# Side-chain replacements in a nanobody against a DUF2007 protein

The target was a DUF2007 domain-containing protein from Bacteroidota, possibly a single domain of a longer chain. Its site comprised a strand, neighbouring loops and an adjacent helical face. All structures and binding outcomes described here were computational predictions, not measurements.

Target sequence: MENENWVKVFSSNQEYLVEITKSILQDEDIDAVIINKKDSAYLFGECELYVEKENALVALNLISKIESE

Starting nanobody: QVQLQESGGGLVQAGGSLRLSCAASGSISSIVWTGWYRQAPGKQRELLASILSDGTAVYADSVKDRFTISRDNAKNTVYLQINSLKPEDTAVYYCNSQDLYSPRGTEIYWGQGTQVTVSS

Computed backbone of the complex, before any changes:
Amino acid sequence: MENENWVKVFSSNQEYLVEITKSILQDEDIDAVIINKKDSAYLFGECELYVEKENALVALNLISKIESE
Amino acid sequence: QVQLQESGGGLVQAGGSLRLSCAASGSISSIVWTGWYRQAPGKQRELLASILSDGTAVYADSVKDRFTISRDNAKNTVYLQINSLKPEDTAVYYCNSQDLYSPRGTEIYWGQGTQVTVSS
């Protein structure tokens, strides 16, 4: 039940894509956390999306379906 | 852009083993994750296993006792060892991956697939 086991399932340099992806996961009852490494004054880096390890496979499956345009 | 190429499929007797490879080439920066799927005729594509950037492997319950995913970073290749094969494992096996470097920031790449056929 502990959420110490968070793993990165998506990364983008475009914050809005990470926010959309998080929303899709949360709509499926998957807790997701954004670590925004671009929120600093430097404006460099990536925005990363993490889920608990137990949800990683389901999350990756959902993320892979978004790309099927 | 990244290209993924699966290999290692073929015809194998029930109880046998194969090692599938997913080789990445092109403009690779940093692979966030690589996953293996399969699709049998008339069925939905099924996610079997993924290996994450920190080396963590996650598996579908249906295969966790028989399949092992691993990665060779020097070759940009992810392997799926598939053991104790059953006729029900017959399918086309695909890999997919997210690469960190992407002009669009969201590109997820798929291979063309490799056929695994398990005879009884």

Residues are numbered sequentially along each chain, without an antibody numbering scheme. Initially, nanobody W33 hydrogen-bonded to the backbone of target V9 and lay against V9 and L60. Framework Y37 and L47 met the target's helical face, CDR2 covered target V7, K53 and L57, and CDR3 reached from the strand to target I63 and E67. Each mutant was compared with the current lead, at first the starting nanobody.

## V32L

In CDR1, V32L was predicted to be harmless. Valine rested against target K8, and the longer leucine also reached F10. Meanwhile, nanobody Y101 took over from L100 in contacting target E46. The extra reach brought no net benefit, and valine was kept.

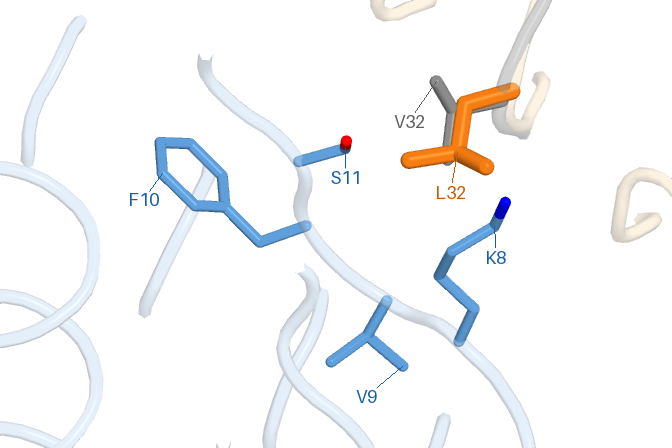
V32L beside target K8, V9, F10 and S11, with the old side chain gray, the new one orange and target residues blue. The close-ups each come from a single predicted structure, whose polar contacts are dashed; the discussion ignores those that don't recur across predictions.

## Q98D

The CDR3 replacement Q98D was predicted to be strongly harmful. Glutamine had lain against target F10 and hydrogen-bonded to the S11 backbone, whereas the mutant had no reliable binding pose. Aspartate is shorter and lacks an amide donor, so it probably could not reproduce that bond.

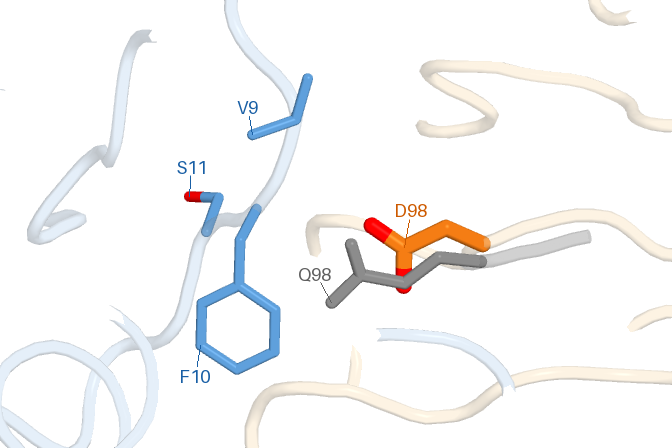
Q98D near target V9, F10 and S11.

## L100T

L100T, also in CDR3, was predicted to be harmful. Leucine's contact with target E46 gave way to a backbone hydrogen bond with target S11. Nanobody W33 switched its hydrogen bond from the target V9 backbone to that of K8, Y37 lost its bond to target N61, and L52 left target V7. Threonine, which branches close to the backbone, may have unsettled the wider interface.

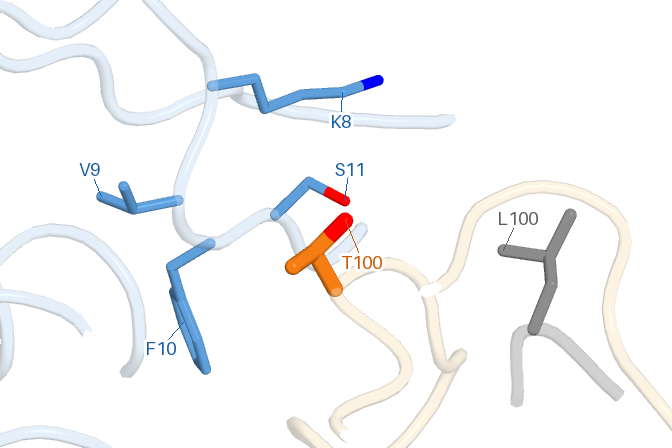
L100T near target K8, V9, F10 and S11, with the old binder laid onto the new pose.

## Q98L

The prediction for Q98L was strongly harmful, and no credible pose emerged. Leucine could in principle cover target F10, but its side chain cannot hydrogen-bond to the S11 backbone. Together with the aspartate result, this suggested a need for glutamine's amide and reach.

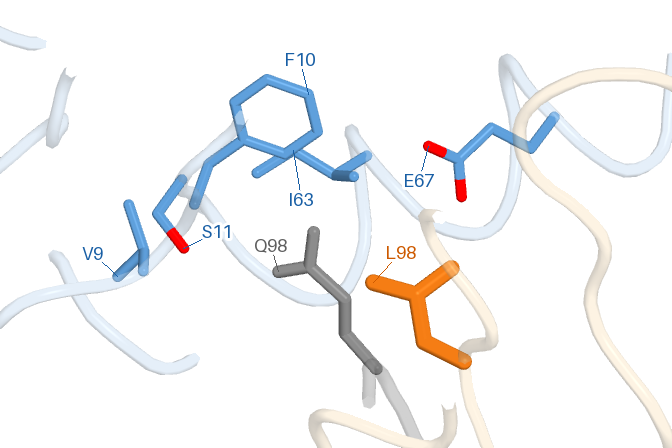
Q98L near target V9, F10, S11, I63 and E67.

## I108K

Replacement I108K in CDR3 was predicted to be severely harmful. Isoleucine had nestled against target I63 and E67, while the lysine mutant could not be placed with confidence. Any attraction to E67 apparently failed to make up for losing a compact nonpolar side chain.

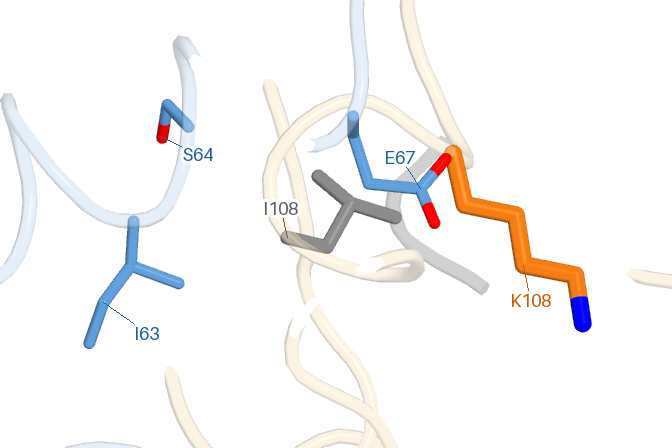
I108K near target I63, S64 and E67, with the mutant laid onto the earlier pose.

## D54Y

In CDR2, D54Y was predicted to be very harmful. Aspartate had only grazed target V7, yet tyrosine left the complex without a dependable pose. So slight a contact did not explain the result, although the ring may have crowded the site or altered the loop.

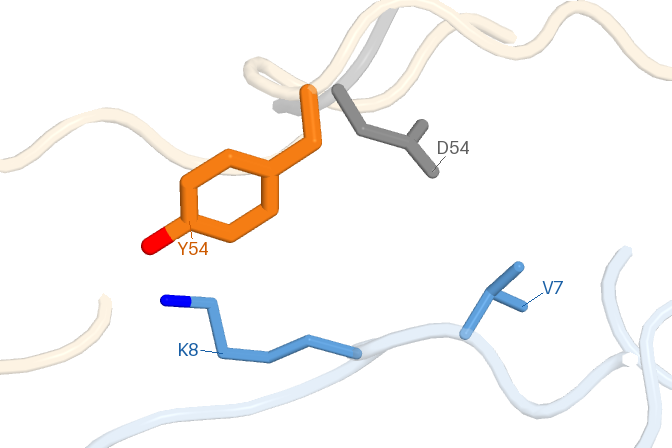
D54Y near target V7 and K8, with the mutant laid onto the earlier pose.

## I108V

I108V was predicted to be strongly harmful, yielding no trustworthy pose. Valine retains isoleucine's branching and nonpolar character but is one carbon smaller. With lysine also failing, the fit against target I63 and E67 seemed to depend on precise shape as well as chemistry.

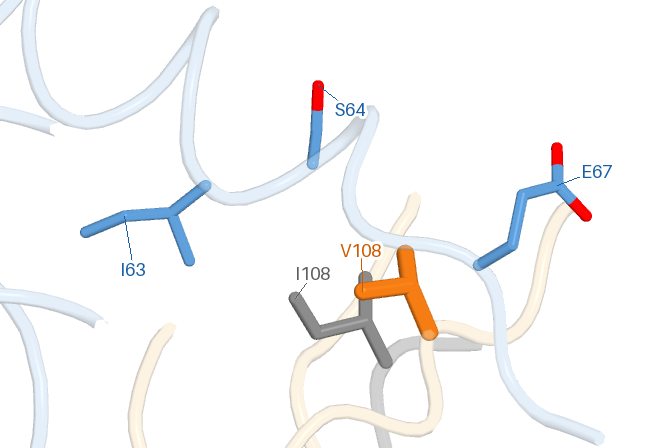
I108V near target I63, S64 and E67.

## G105I

A neutral outcome was predicted for G105I in CDR3. Glycine skimmed target S12, N13, Q14 and L17, whereas isoleucine settled against Q14 and L17. Nanobody I108 lost its contact with target E67, perhaps cancelling the gain, and glycine was retained.

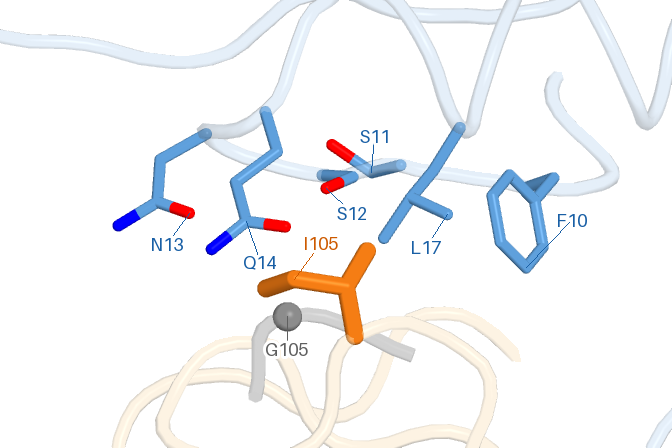
G105I near target S12, N13, Q14 and L17.

## L100A

L100A was predicted to be helpful, and this mutant became the current lead. Alanine kept leucine's contact with target E46 and also sat against target S11. A methyl group probably let CDR3 approach the strand more closely, without threonine's branching.

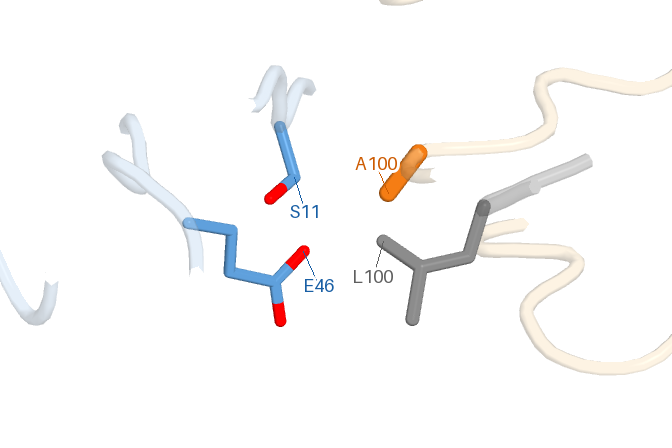
L100A beside target S11 and E46.

## L52Y

The CDR2 replacement L52Y was predicted to be highly harmful. Leucine had made a nonpolar contact with target V7, and no convincing pose remained with tyrosine. The longer, rigid ring may not have fitted this part of the site.

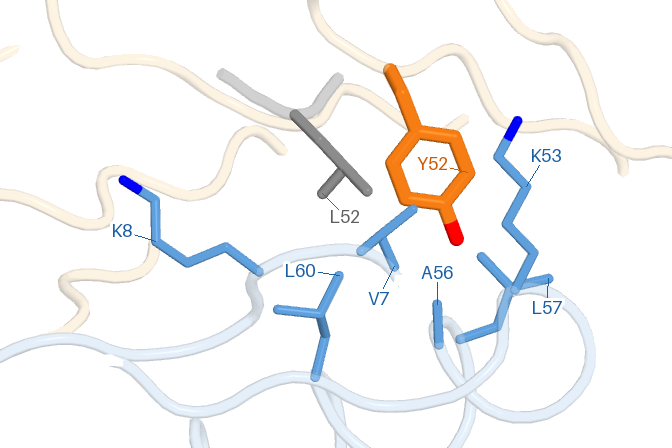
L52Y near target V7, K8, K53, A56, L57 and L60.

## Q98L with A100

On the new lead, Q98L was again predicted to be strongly harmful, with no reliable pose. Alanine at nanobody position 100 apparently could not substitute for glutamine's hydrogen bond to the target S11 backbone.

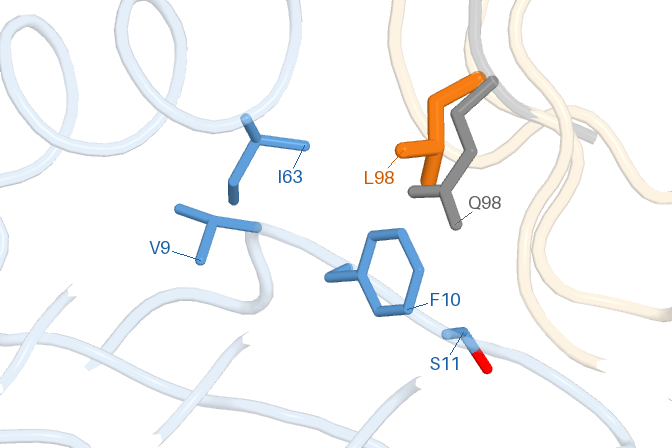
Q98L near target V9, F10, S11 and I63, with the mutant laid onto the earlier pose.

## E107T

In CDR3, E107T was predicted to be helpful. Glutamate had merely brushed target E67, while threonine hydrogen-bonded to it. Exchanging a like charge for a hydroxyl donor plausibly turned repulsion into attraction. The current lead now carried both L100A and E107T.

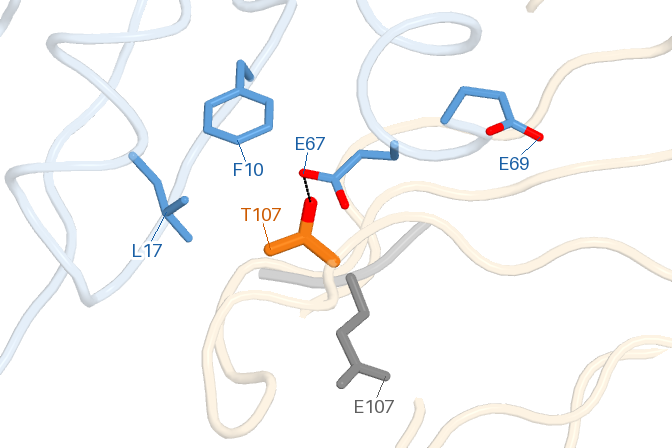
E107T near target F10, L17, E67 and E69.

## Q98L with A100 and T107

Q98L was predicted to be strongly harmful in this background too, and its pose was unresolved. The added bond to target E67 evidently did not relieve the dependence on glutamine at target F10 and S11.

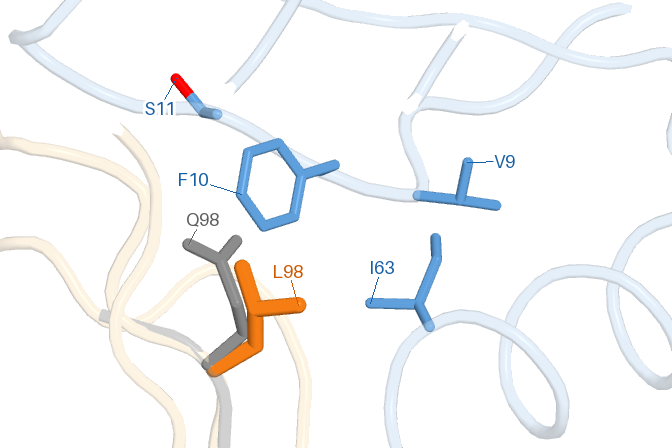
Q98L near target V9, F10, S11 and I63, with the mutant laid onto the earlier pose.

## A100I

A100I was predicted to be very harmful. In the current lead, alanine touched target S11 and E46 and formed a backbone-to-backbone hydrogen bond with N13. Isoleucine instead lay along target K8, V9 and F10, bonding to the S11 backbone in a shifted pose. Nanobody V32 left target K8, and W33 moved from target V9 to V7 and the K8 backbone. Threonine had caused a similar slip, suggesting that branching near the backbone disturbed alignment with the strand.

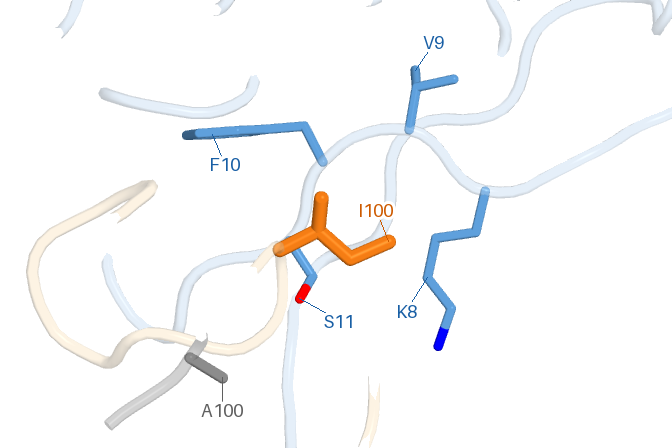
A100I near target K8, V9, F10 and S11, with the old binder laid onto the new pose.

## T106P

The CDR3 replacement T106P was predicted to be harmless. Threonine by now only grazed target E67, and proline pressed against it more fully. Nanobody S30 gained a hydrogen bond to target E46, and I108 a contact with target I63. These additions gave no predicted advantage, so threonine stayed.

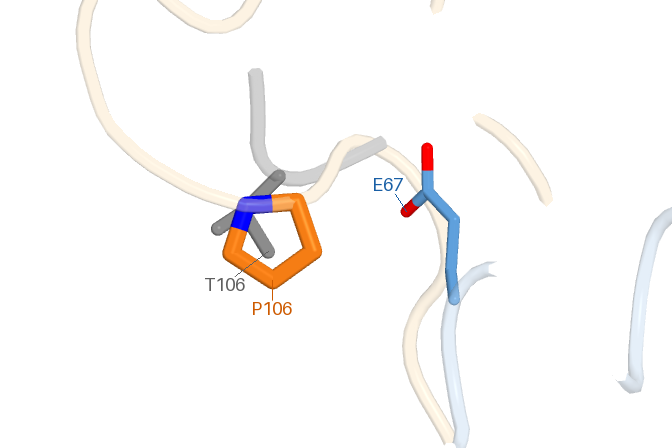
T106P beside target E67.

## S53D

For S53D in CDR2, the prediction was neutral. Serine scarcely reached target K8, whereas aspartate formed a salt bridge with it. The cost of removing water from the charges may have offset their attraction, and the replacement was not adopted.

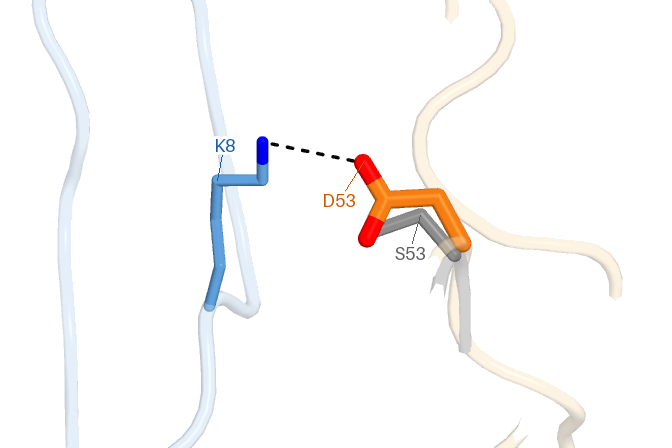
S53D beside target K8.

## V32A

V32A was predicted to be harmful. Alanine lost valine's contact with target K8 and only skimmed S11. Since leucine had been tolerated, the position seemed to need enough bulk to reach the lysine's hydrocarbon chain.

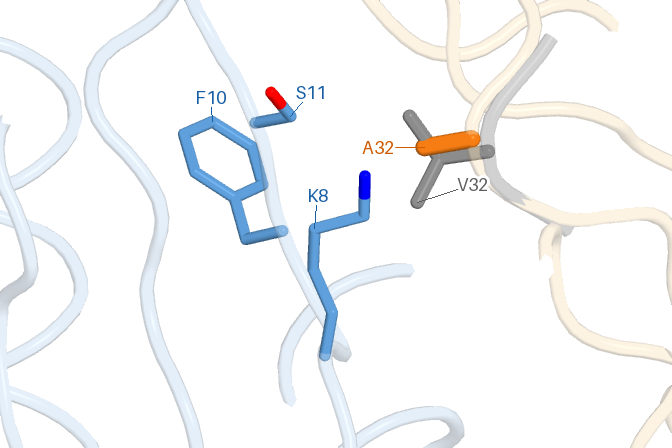
V32A near target K8, F10 and S11.

## Y59I

Y59I in CDR2 was predicted to be harmless. Both tyrosine and isoleucine made only glancing contact with target L57, consistent with a peripheral position. The current lead was unchanged.

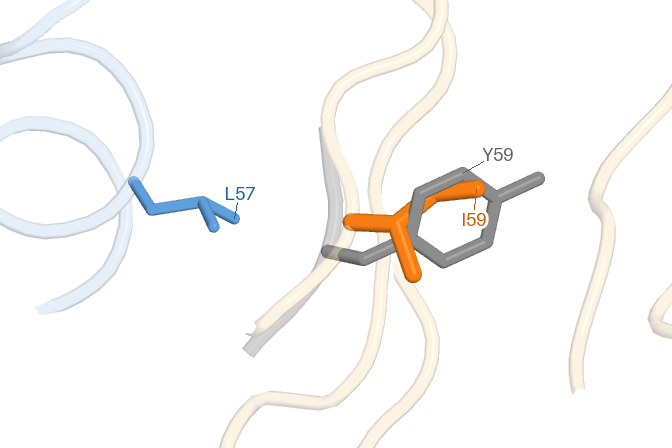
Y59I near target L57.

## The final design and the target's preferences

The best design carried L100A and E107T. It was predicted to bind far better than the starting nanobody, with a confidently modelled interface.

Final nanobody: QVQLQESGGGLVQAGGSLRLSCAASGSISSIVWTGWYRQAPGKQRELLASILSDGTAVYADSVKDRFTISRDNAKNTVYLQINSLKPEDTAVYYCNSQDAYSPRGTTIYWGQGTQVTVSS

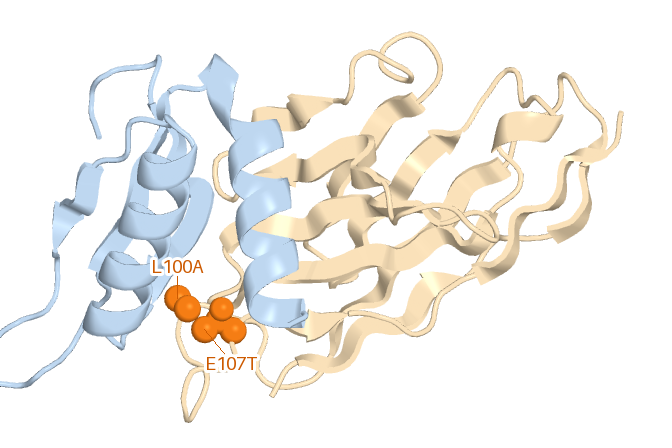
The final complex, with the target pale blue, the binder pale orange and the side chains that differ from the start as orange spheres.

Along the target strand, the predictions favored nanobody Q98, whose amide reached the S11 backbone beside F10, and a small alanine at position 100. They also favored valine or leucine at 32 against target K8, and leucine at 52 against target V7. Near target E67, they favored an uncharged hydrogen-bond donor at nanobody position 107 and isoleucine at 108.

Other contacts persisted in the final model, although their nanobody residues were never replaced. W33 engaged target V9 and L60, L47 and V58 covered target L57, and the polar Y37 and N96 hydrogen-bonded to target S64.

The predictions disfavored aspartate or leucine at nanobody position 98, threonine or isoleucine at 100, tyrosine at 52 or 54, alanine at 32, and lysine or valine at 108. Extra contacts at 53, 105 and 106 brought no computed gain. Overall, the models favored preserving alignment with the target strand and avoiding a negative charge beside target E67.